The binder, a nanobody, covers a surface made mostly of β-strands on an SRPBCC family protein from Moraxellaceae, where charged side chains lie among threonines and hydrophobic residues. Nothing here is measured in an assay: structures and effects on binding alike come from computation.

Target sequence: MATITIQQRFAQSPEQVFAVLGTHAGLGACFAPLQVTRVQDSADTHYPDGVGSVRKMGIGSVTPLYEQVTEYEPNKFIEYVLINNPLIKHHVGRLIFTPAGTGTLLNYTIELEGKVPGSAPIILAGLKVGIVQGLKKLAKTL

Starting binder: DVQLQASGGGSVQAGGSLRLSCVASQNIVSKYAMGWYRQVPGSQRERVALILGDITDYAGSVEGRFTISRDNAKNSIYLQMNNLKPEDSAVYYCRADPKRTYWGQGTQVTVSS

Backbone model:
Amino acid sequence: MATITIQQRFAQSPEQVFAVLGTHAGLGACFAPLQVTRVQDSADTHYPDGVGSVRKMGIGSVTPLYEQVTEYEPNKFIEYVLINNPLIKHHVGRLIFTPAGTGTLLNYTIELEGKVPGSAPIILAGLKVGIVQGLKKLAKTL
Amino acid sequence: DVQLQASGGGSVQAGGSLRLSCVASQNIVSKYAMGWYRQVPGSQRERVALILGDITDYAGSVEGRFTISRDNAKNSIYLQMNNLKPEDSAVYYCRADPKRTYWGQGTQVTVSS
């Protein structure tokens, strides 16, 4: 079991940052070449990417991953879990949006337990590289 | 397996304060996210507060009134609840996710108008 935390500052408000990172499509655009498609809507028709929604995520022909949103407070908080993965025993991802003056501080945390002992730090190190790069790019282009 | 024991609930008048405690059976408070959730009968459990290291997060409905904290030496997290309102009445649960999700048994908070 391992945990990573990524902090990224944005000049834009929590609403502006959440408009991108609070949607499955926006998340996918942030982390190219990752392809992200919503494959199940939330029961809340105002927020189809909200609680209960499922995203399919993949790169090329690699076996896709599925993540389900378990908590969704607009402009403030998202929690999601990885489902049906052969390498992962437990996973919780969280995005925490905090006002910072007129901008935003994002805290992106991931807790992970791999099915192979010792695999969690390796998996998280790879995820951290991709997420840091995607968030830095988003902060420059918003 | 991790055991979480929540305590400190009770009855108070609106405007009052309570402090909840959650003790973990293993050394997890310093390493993993922990949080407080609450549930009113007939509703889904909702997030109240989260702590991971120095990072704290609060549901919008409690921000400014509630404070989550931790004591790593006692393997404990706390929820200081100030300016309590009748809508804060619920069973409060602590949560941790070291290898799977663990829940405490809950502690009842009742706020009278």
């Amino acid at each position: 079991m391992a945990t990573i935390t990524i902090q990224q500052r944005f000049a834009q408000s929590p609403e502006q940052v959440f408009a991108v990172l609070g949607t499955h499509a926006g998340l996918g655009a942030c982390f190219a070449p990752l392809q992200v498609t919503r494959v199940q809507d939330s029961a809340d028709t105002h927020y189809p990417d909200g609680v209960g929604s499922v995203r399919k995520m993949g790169i090329g022909s690699v076996t896709p991953l599925y993540e389900q949103v378990t908590e969704y407070e607009p402009n403030k908080f998202i929690e999601y879990v990885l489902i049906n993965n052969p390498l992962i025993k437990h996973h919780v991802g969280r995005l925490i949006f905090t006002p910072a003056g007129t901008g935003t501080l994002l805290n992106y945390t991931i807790e992970l337990e791999g099915k192979v002992p010792g695999s969690a730090p390796i998996i998280l190190a790879g995820l951290k590289v991709g997420i840091v790069q995607g968030l830095k790019k988003l902060a420059k282009t918003l | 397996d991790v055991q979480l024991q929540a305590s400190g609930g009770g009855s108070v008048q609106a405007g009052g304060s309570l402090r909840l405690s959650c003790v973990a059976s293993q050394n997890i408070v310093s390493k993993y996210a922990m949080g407080w959730y609450r549930q009113v009968p007939g509703s889904q459990r909702e997030r109240v507060a989260l702590i991971l290291g120095d990072i704290t997060d609060y549901a919008g409905s409690v921000e400014g009134r509630f404070t989550i904290s931790r004591d790593n030496a006692k393997n404990s997290i706390y929820l200081q609840m100030n300016n309590l309102k009748p809508e804060d009445s619920a069973v409060y649960y602590c949560r941790a996710d070291p290898k799977r999700t663990y829940w405490g048994q809950g502690t009842q908070v009742t706020v009278s108008s």

Numbering is sequential along each chain rather than following an antibody scheme. Each candidate is made from, and compared with, the baseline, meaning the best design so far.

## Candidate 1: Y32K and D57S

Does the binder gain or lose affinity with Y32K in CDR1 and D57S in CDR2?

Result: It gains predicted affinity, and both edits enter the baseline. Binder Lys32 rests against target Met1, as the tyrosine does. Binder Ser57 keeps contact with target Phe77 but gives up the aspartate's salt bridge to Lys76 and contact with Ile96. Elsewhere, binder Pro98 settles against target Glu79, Val81 and Val92, while binder Tyr37 and Arg47 release target Glu71. This comparison cannot separate the two edits.

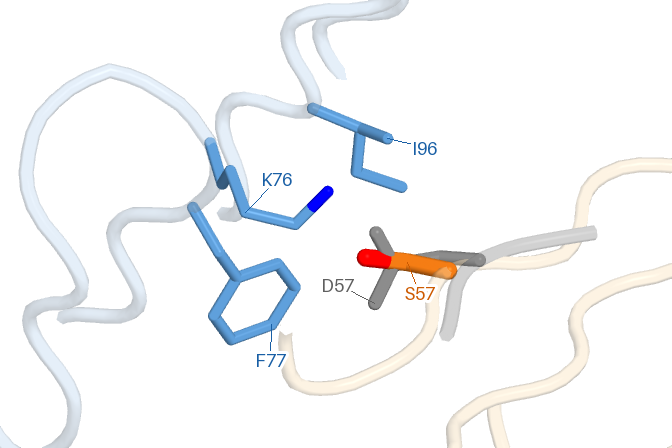
D57S beside target Lys76, Phe77 and Ile96, with the old side chain gray, the new one orange and target residues blue. Each close-up shows one of several predicted models, with close polar atoms joined by dashes; the text follows the consensus of the predictions, so the two can differ.

## Candidate 2: Y58E

Is the candidate with Y58E in CDR2 predicted to bind more strongly?

Result: No, it appears comparable, and the baseline stands. Binder Tyr58 only grazes target Glu73 and Lys76. The glutamate makes a backbone hydrogen bond to that lysine, but binder Ser57 leaves target Phe77, so the changes may offset each other.

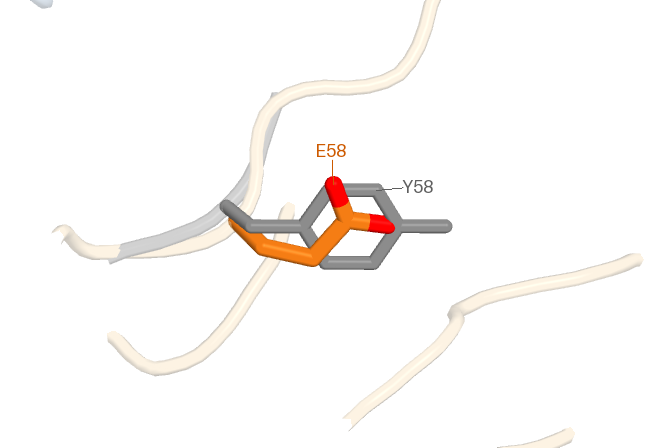
Y58E, with no target residue near enough to be drawn.

## Candidate 3: L50W and Y58G

Would you expect L50W and Y58G, both in CDR2, to destabilise the complex?

Result: Yes, it is predicted to be less stable, and neither edit is kept. Binder Trp50 adds target Ile96 to the leucine's contacts with Phe77 and Arg94, and binder Gly58 forms a backbone hydrogen bond to target Lys76. Losses include the salt bridge from binder Glu63 to that lysine. Tryptophan's bulk or glycine's flexibility could be responsible.

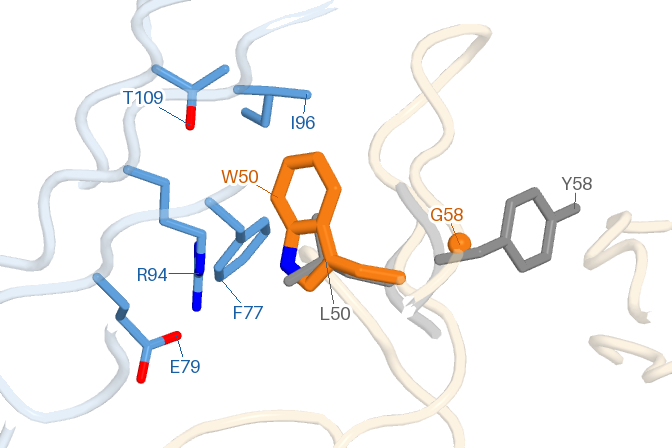
L50W and Y58G with target Phe77, Glu79, Arg94, Ile96 and Thr109.

## Candidate 4: A59P

Does A59P in CDR2 raise or lower affinity?

Result: Predicted affinity falls sharply, so alanine stays. Either residue only brushes target Glu73 and Lys76, but with proline, neighbouring binder Gly60 loses its backbone hydrogen bond to target Glu73, and binder Ser57 leaves target Phe77. Proline's ring restricts the backbone and may distort this stretch.

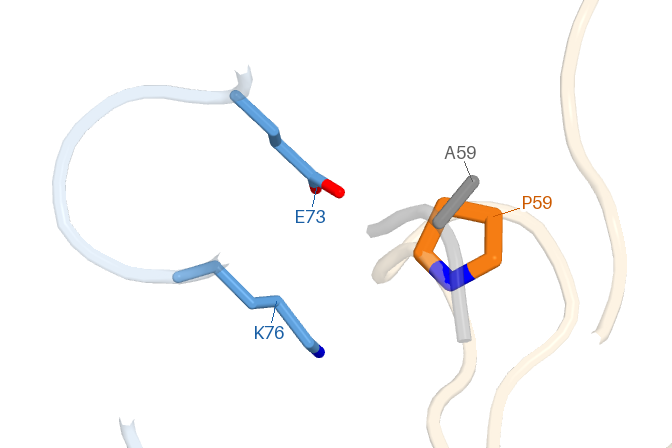
A59P near target Glu73 and Lys76.

## Candidate 5: A33G

Is A33G in CDR1 predicted to strengthen binding?

Result: Yes, modelled binding is stronger, and the edit joins the baseline. Binder Gly33 keeps the alanine's backbone hydrogen bond to target Glu111, and binder Lys32 now reaches target His90. Removing the methyl group may let the loop lie more comfortably against the target.

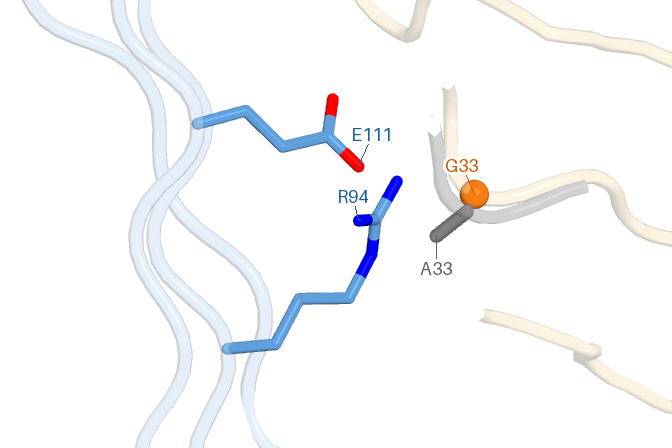
A33G near target Arg94 and Glu111.

## Candidate 6: S57D

Would you expect S57D, which restores the starting CDR2 residue, to destabilise the complex?

Result: Yes, computed stability drops, so serine stays. Binder Asp57 regains the salt bridge to target Lys76 and contact with Ile96, but lacks the serine's contact with Phe77. Placing a carboxylate beside hydrophobic residues may cost more than the salt bridge repays. This isolated reversal suggests that D57S contributes to the gain in Candidate 1.

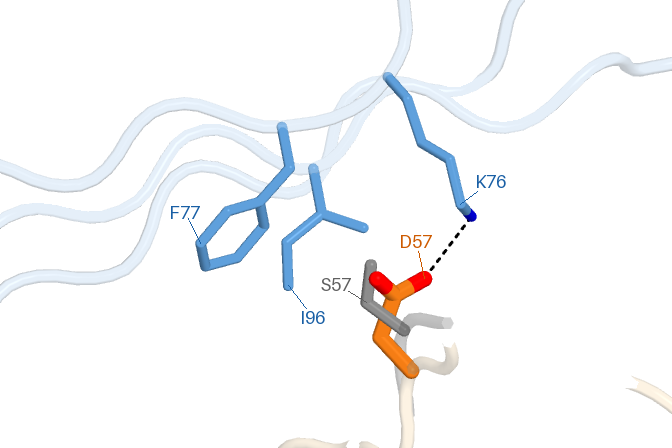
S57D beside target Lys76, Phe77 and Ile96.

## Candidate 7: S57Y and P98E

Is affinity gained or lost with S57Y in CDR2 and P98E in CDR3?

Result: A large loss is predicted, and both edits are dropped. In the baseline, binder Ser57 touches target Phe77, and binder Pro98 lies against target Thr70, Glu79, Val81 and Val92. The candidate cannot be placed reliably, so its contacts are unknown. Tyrosine might be too large, or glutamate might repel target Glu79.

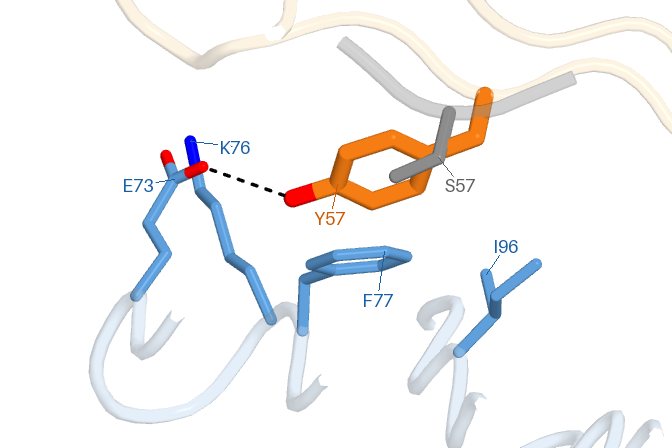
S57Y with target Glu73, Lys76, Phe77 and Ile96.

## Candidate 8: S57I

Is the S57I candidate predicted to bind more tightly?

Result: No, it is expected to bind far more weakly and is set aside. Binder Ile57 touches target Ile96 as well as Phe77, yet binder Leu50, Leu52 and Gly60 lose their respective contacts with target Arg94, Thr109 and Glu73. The branched side chain may wedge the surrounding interface apart.

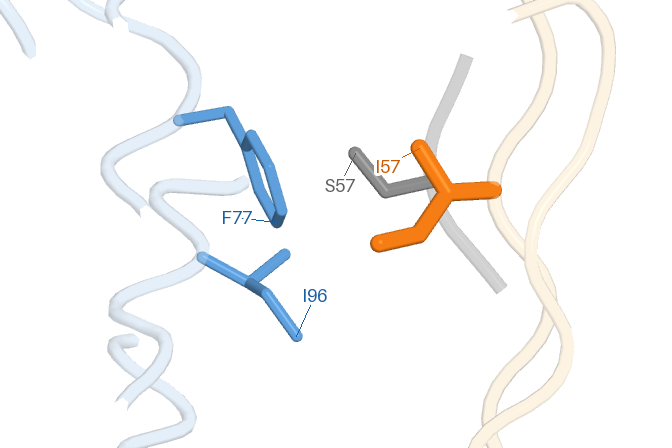
S57I beside target Phe77 and Ile96.

## Candidate 9: D97G

Would D97G in CDR3 be expected to destabilise the complex?

Result: Yes, predicted stability falls greatly, so aspartate stays. Binder Asp97 only skims target His90, and glycine makes no lasting contact, so direct interactions explain little. Binder Lys32 also loses target His90, and binder Pro98 loses target Glu79, suggesting that aspartate helps position the loops.

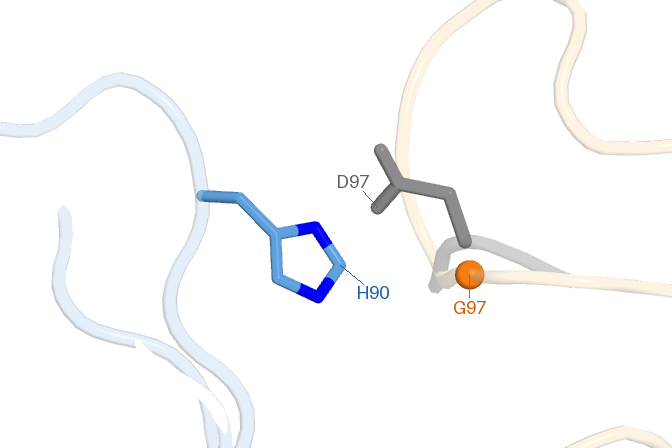
D97G near target His90.

## Candidate 10: L50R

Does the L50R candidate gain or lose affinity?

Result: It loses a great deal of predicted affinity, and the baseline holds. Binder Leu50 sits against target Phe77 and Arg94, whereas no dependable bound arrangement emerges with arginine. Repulsion from the positive target Arg94 is a plausible cause.

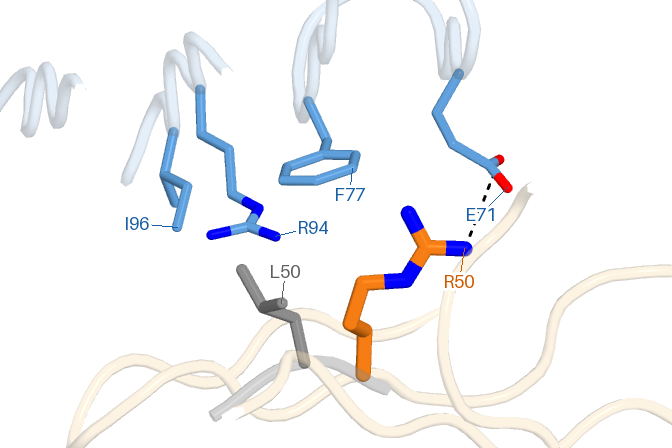
L50R with target Glu71, Phe77, Arg94 and Ile96.

## Candidate 11: G33N and L52N

Are G33N in CDR1 and L52N in CDR2 predicted to strengthen binding?

Result: No, modelled binding is much weaker, and neither is retained. Binder Gly33 makes the backbone hydrogen bond to target Glu111, and binder Leu52 touches target Thr109. The candidate's position is too uncertain to assign new contacts. Crowding at the first site or lost hydrophobic packing at the second could explain the decline.

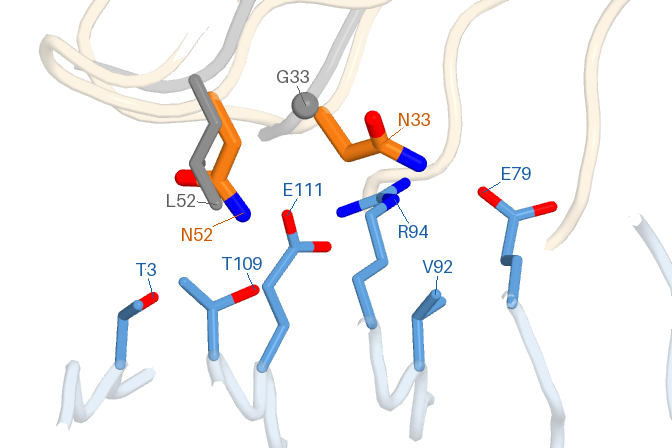
G33N and L52N laid onto the earlier design's pose, with target Thr3, Glu79, Val92, Arg94, Thr109 and Glu111.

## Candidate 12: I55T

Would you expect I55T in CDR2 to destabilise the complex?

Result: Yes, the complex is predicted to be far less stable, so isoleucine stays. Both side chains touch target Asn107, but with threonine, binder Leu50, Leu52 and Ser57 part from target Arg94, Thr109 and Phe77, respectively. The larger, nonpolar isoleucine may help seat the whole loop.

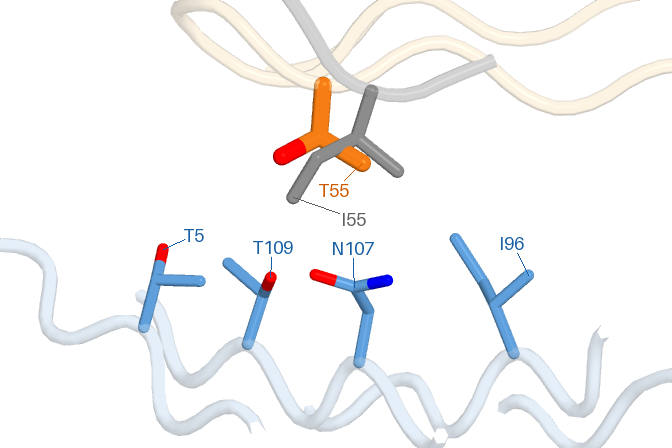
I55T with target Thr5, Ile96, Asn107 and Thr109.

## Candidate 13: D97L

Does affinity rise or fall with D97L?

Result: Computed affinity falls steeply, and the edit is discarded. Binder Asp97 has only its glancing contact with target His90, yet the leucine candidate finds no reliable placement. Since glycine also fares poorly, aspartate's charge or polarity may matter, though the contacts do not show how.

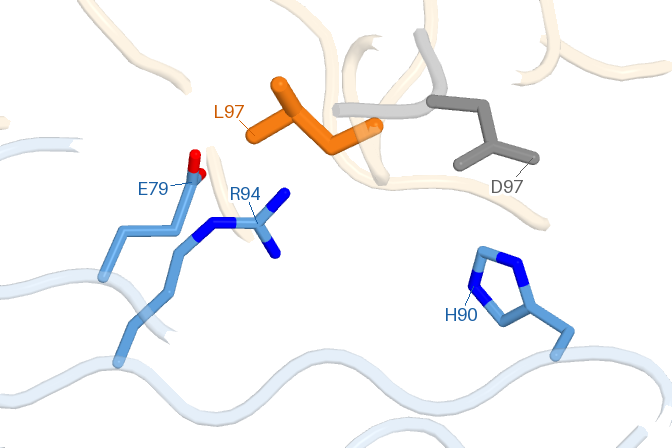
D97L laid onto the earlier design's pose, with target Glu79, His90 and Arg94.

## Candidate 14: L50H and K99R

Is the candidate with L50H in CDR2 and K99R in CDR3 predicted to bind more strongly?

Result: No, predicted binding is about the same, and the baseline is unchanged. Binder His50 keeps the leucine's contacts with target Phe77 and Arg94. Binder Arg99 still touches target Val81 but lacks the lysine's hydrogen bond to the backbone of target Leu82, while binder Arg95 gains salt bridges to target Glu71 and Glu79. The edits may each be neutral, or they may cancel.

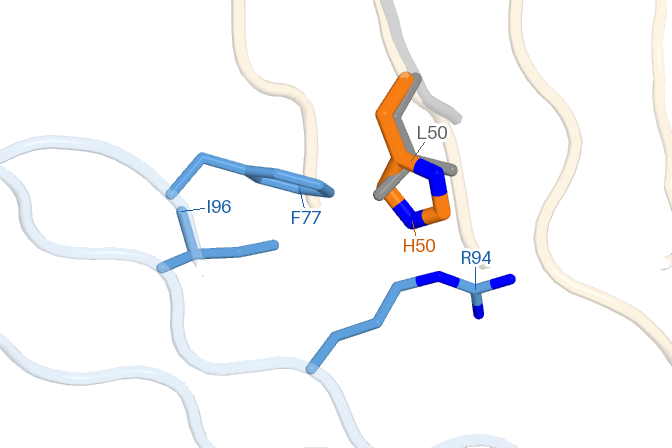
L50H beside target Phe77, Arg94 and Ile96.

## Candidate 15: L50F

Would you expect L50F to destabilise the complex?

Result: No, it is predicted to be stabilised, and the edit enters the baseline. Binder Phe50 keeps the leucine's contacts with target Phe77 and Arg94 and extends to Ile96. Binder Ile55 also reaches target Ile96, and binder Arg95 gains a salt bridge to target Glu79. The flat, nonpolar ring probably fills this patch better than leucine.

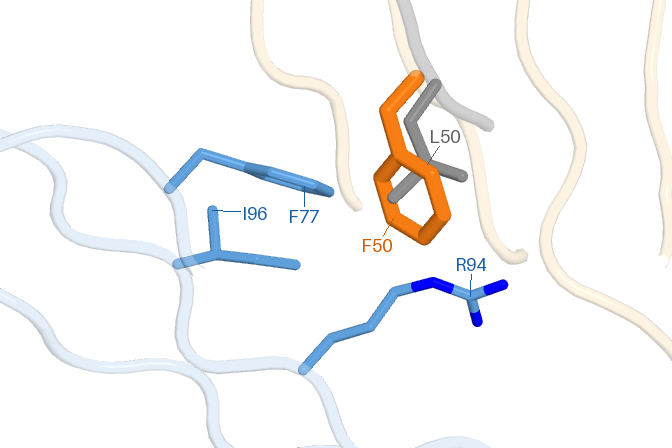
L50F beside target Phe77, Arg94 and Ile96.

## What this target wants from a binder

The best design is Candidate 15, which carries Y32K, A33G, L50F and D57S. It is predicted to bind far better than the starting binder, with a confidently modelled interface.

Final binder: DVQLQASGGGSVQAGGSLRLSCVASQNIVSKKGMGWYRQVPGSQRERVAFILGDITSYAGSVEGRFTISRDNAKNSIYLQMNNLKPEDSAVYYCRADPKRTYWGQGTQVTVSS

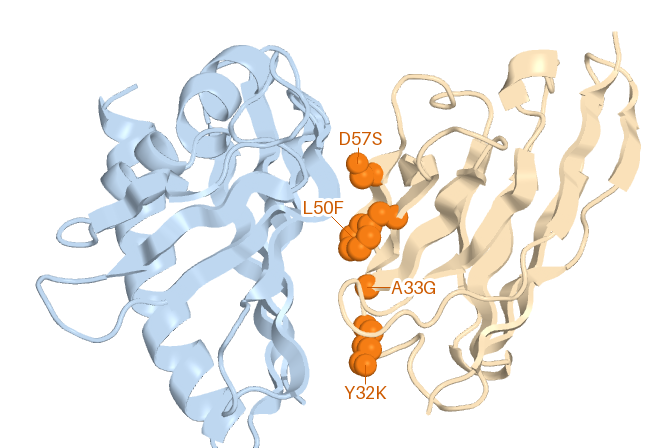
The whole final complex, with the target pale blue, the binder pale orange and side chains that differ from the start as orange spheres.

The predictions favor hydrophobic cover for target Phe77, Ile96 and the adjoining Arg94, supplied by phenylalanine at binder position 50 with isoleucine at 55. They also favor small residues at binder positions 57 and 33: serine beside target Phe77, and glycine at the backbone hydrogen bond to target Glu111. Aspartate is preferred at binder position 97 despite little direct contact.

Around these, binder Arg47, Glu63 and Arg95 pair with opposite charges on the target, and binder Lys32, Leu52, Pro98 and Lys99 add packing, although none of these positions is edited alone.

In the binder, the predictions disfavor arginine at 50, threonine at 55, aspartate or isoleucine at 57, proline at 59, and glycine or leucine at 97. An added contact is not enough by itself: the hydrogen bond from binder Tyr37 to target Glu71 returns in several candidates with weaker predicted binding, so each local gain must be weighed against what the rest of the interface gives up.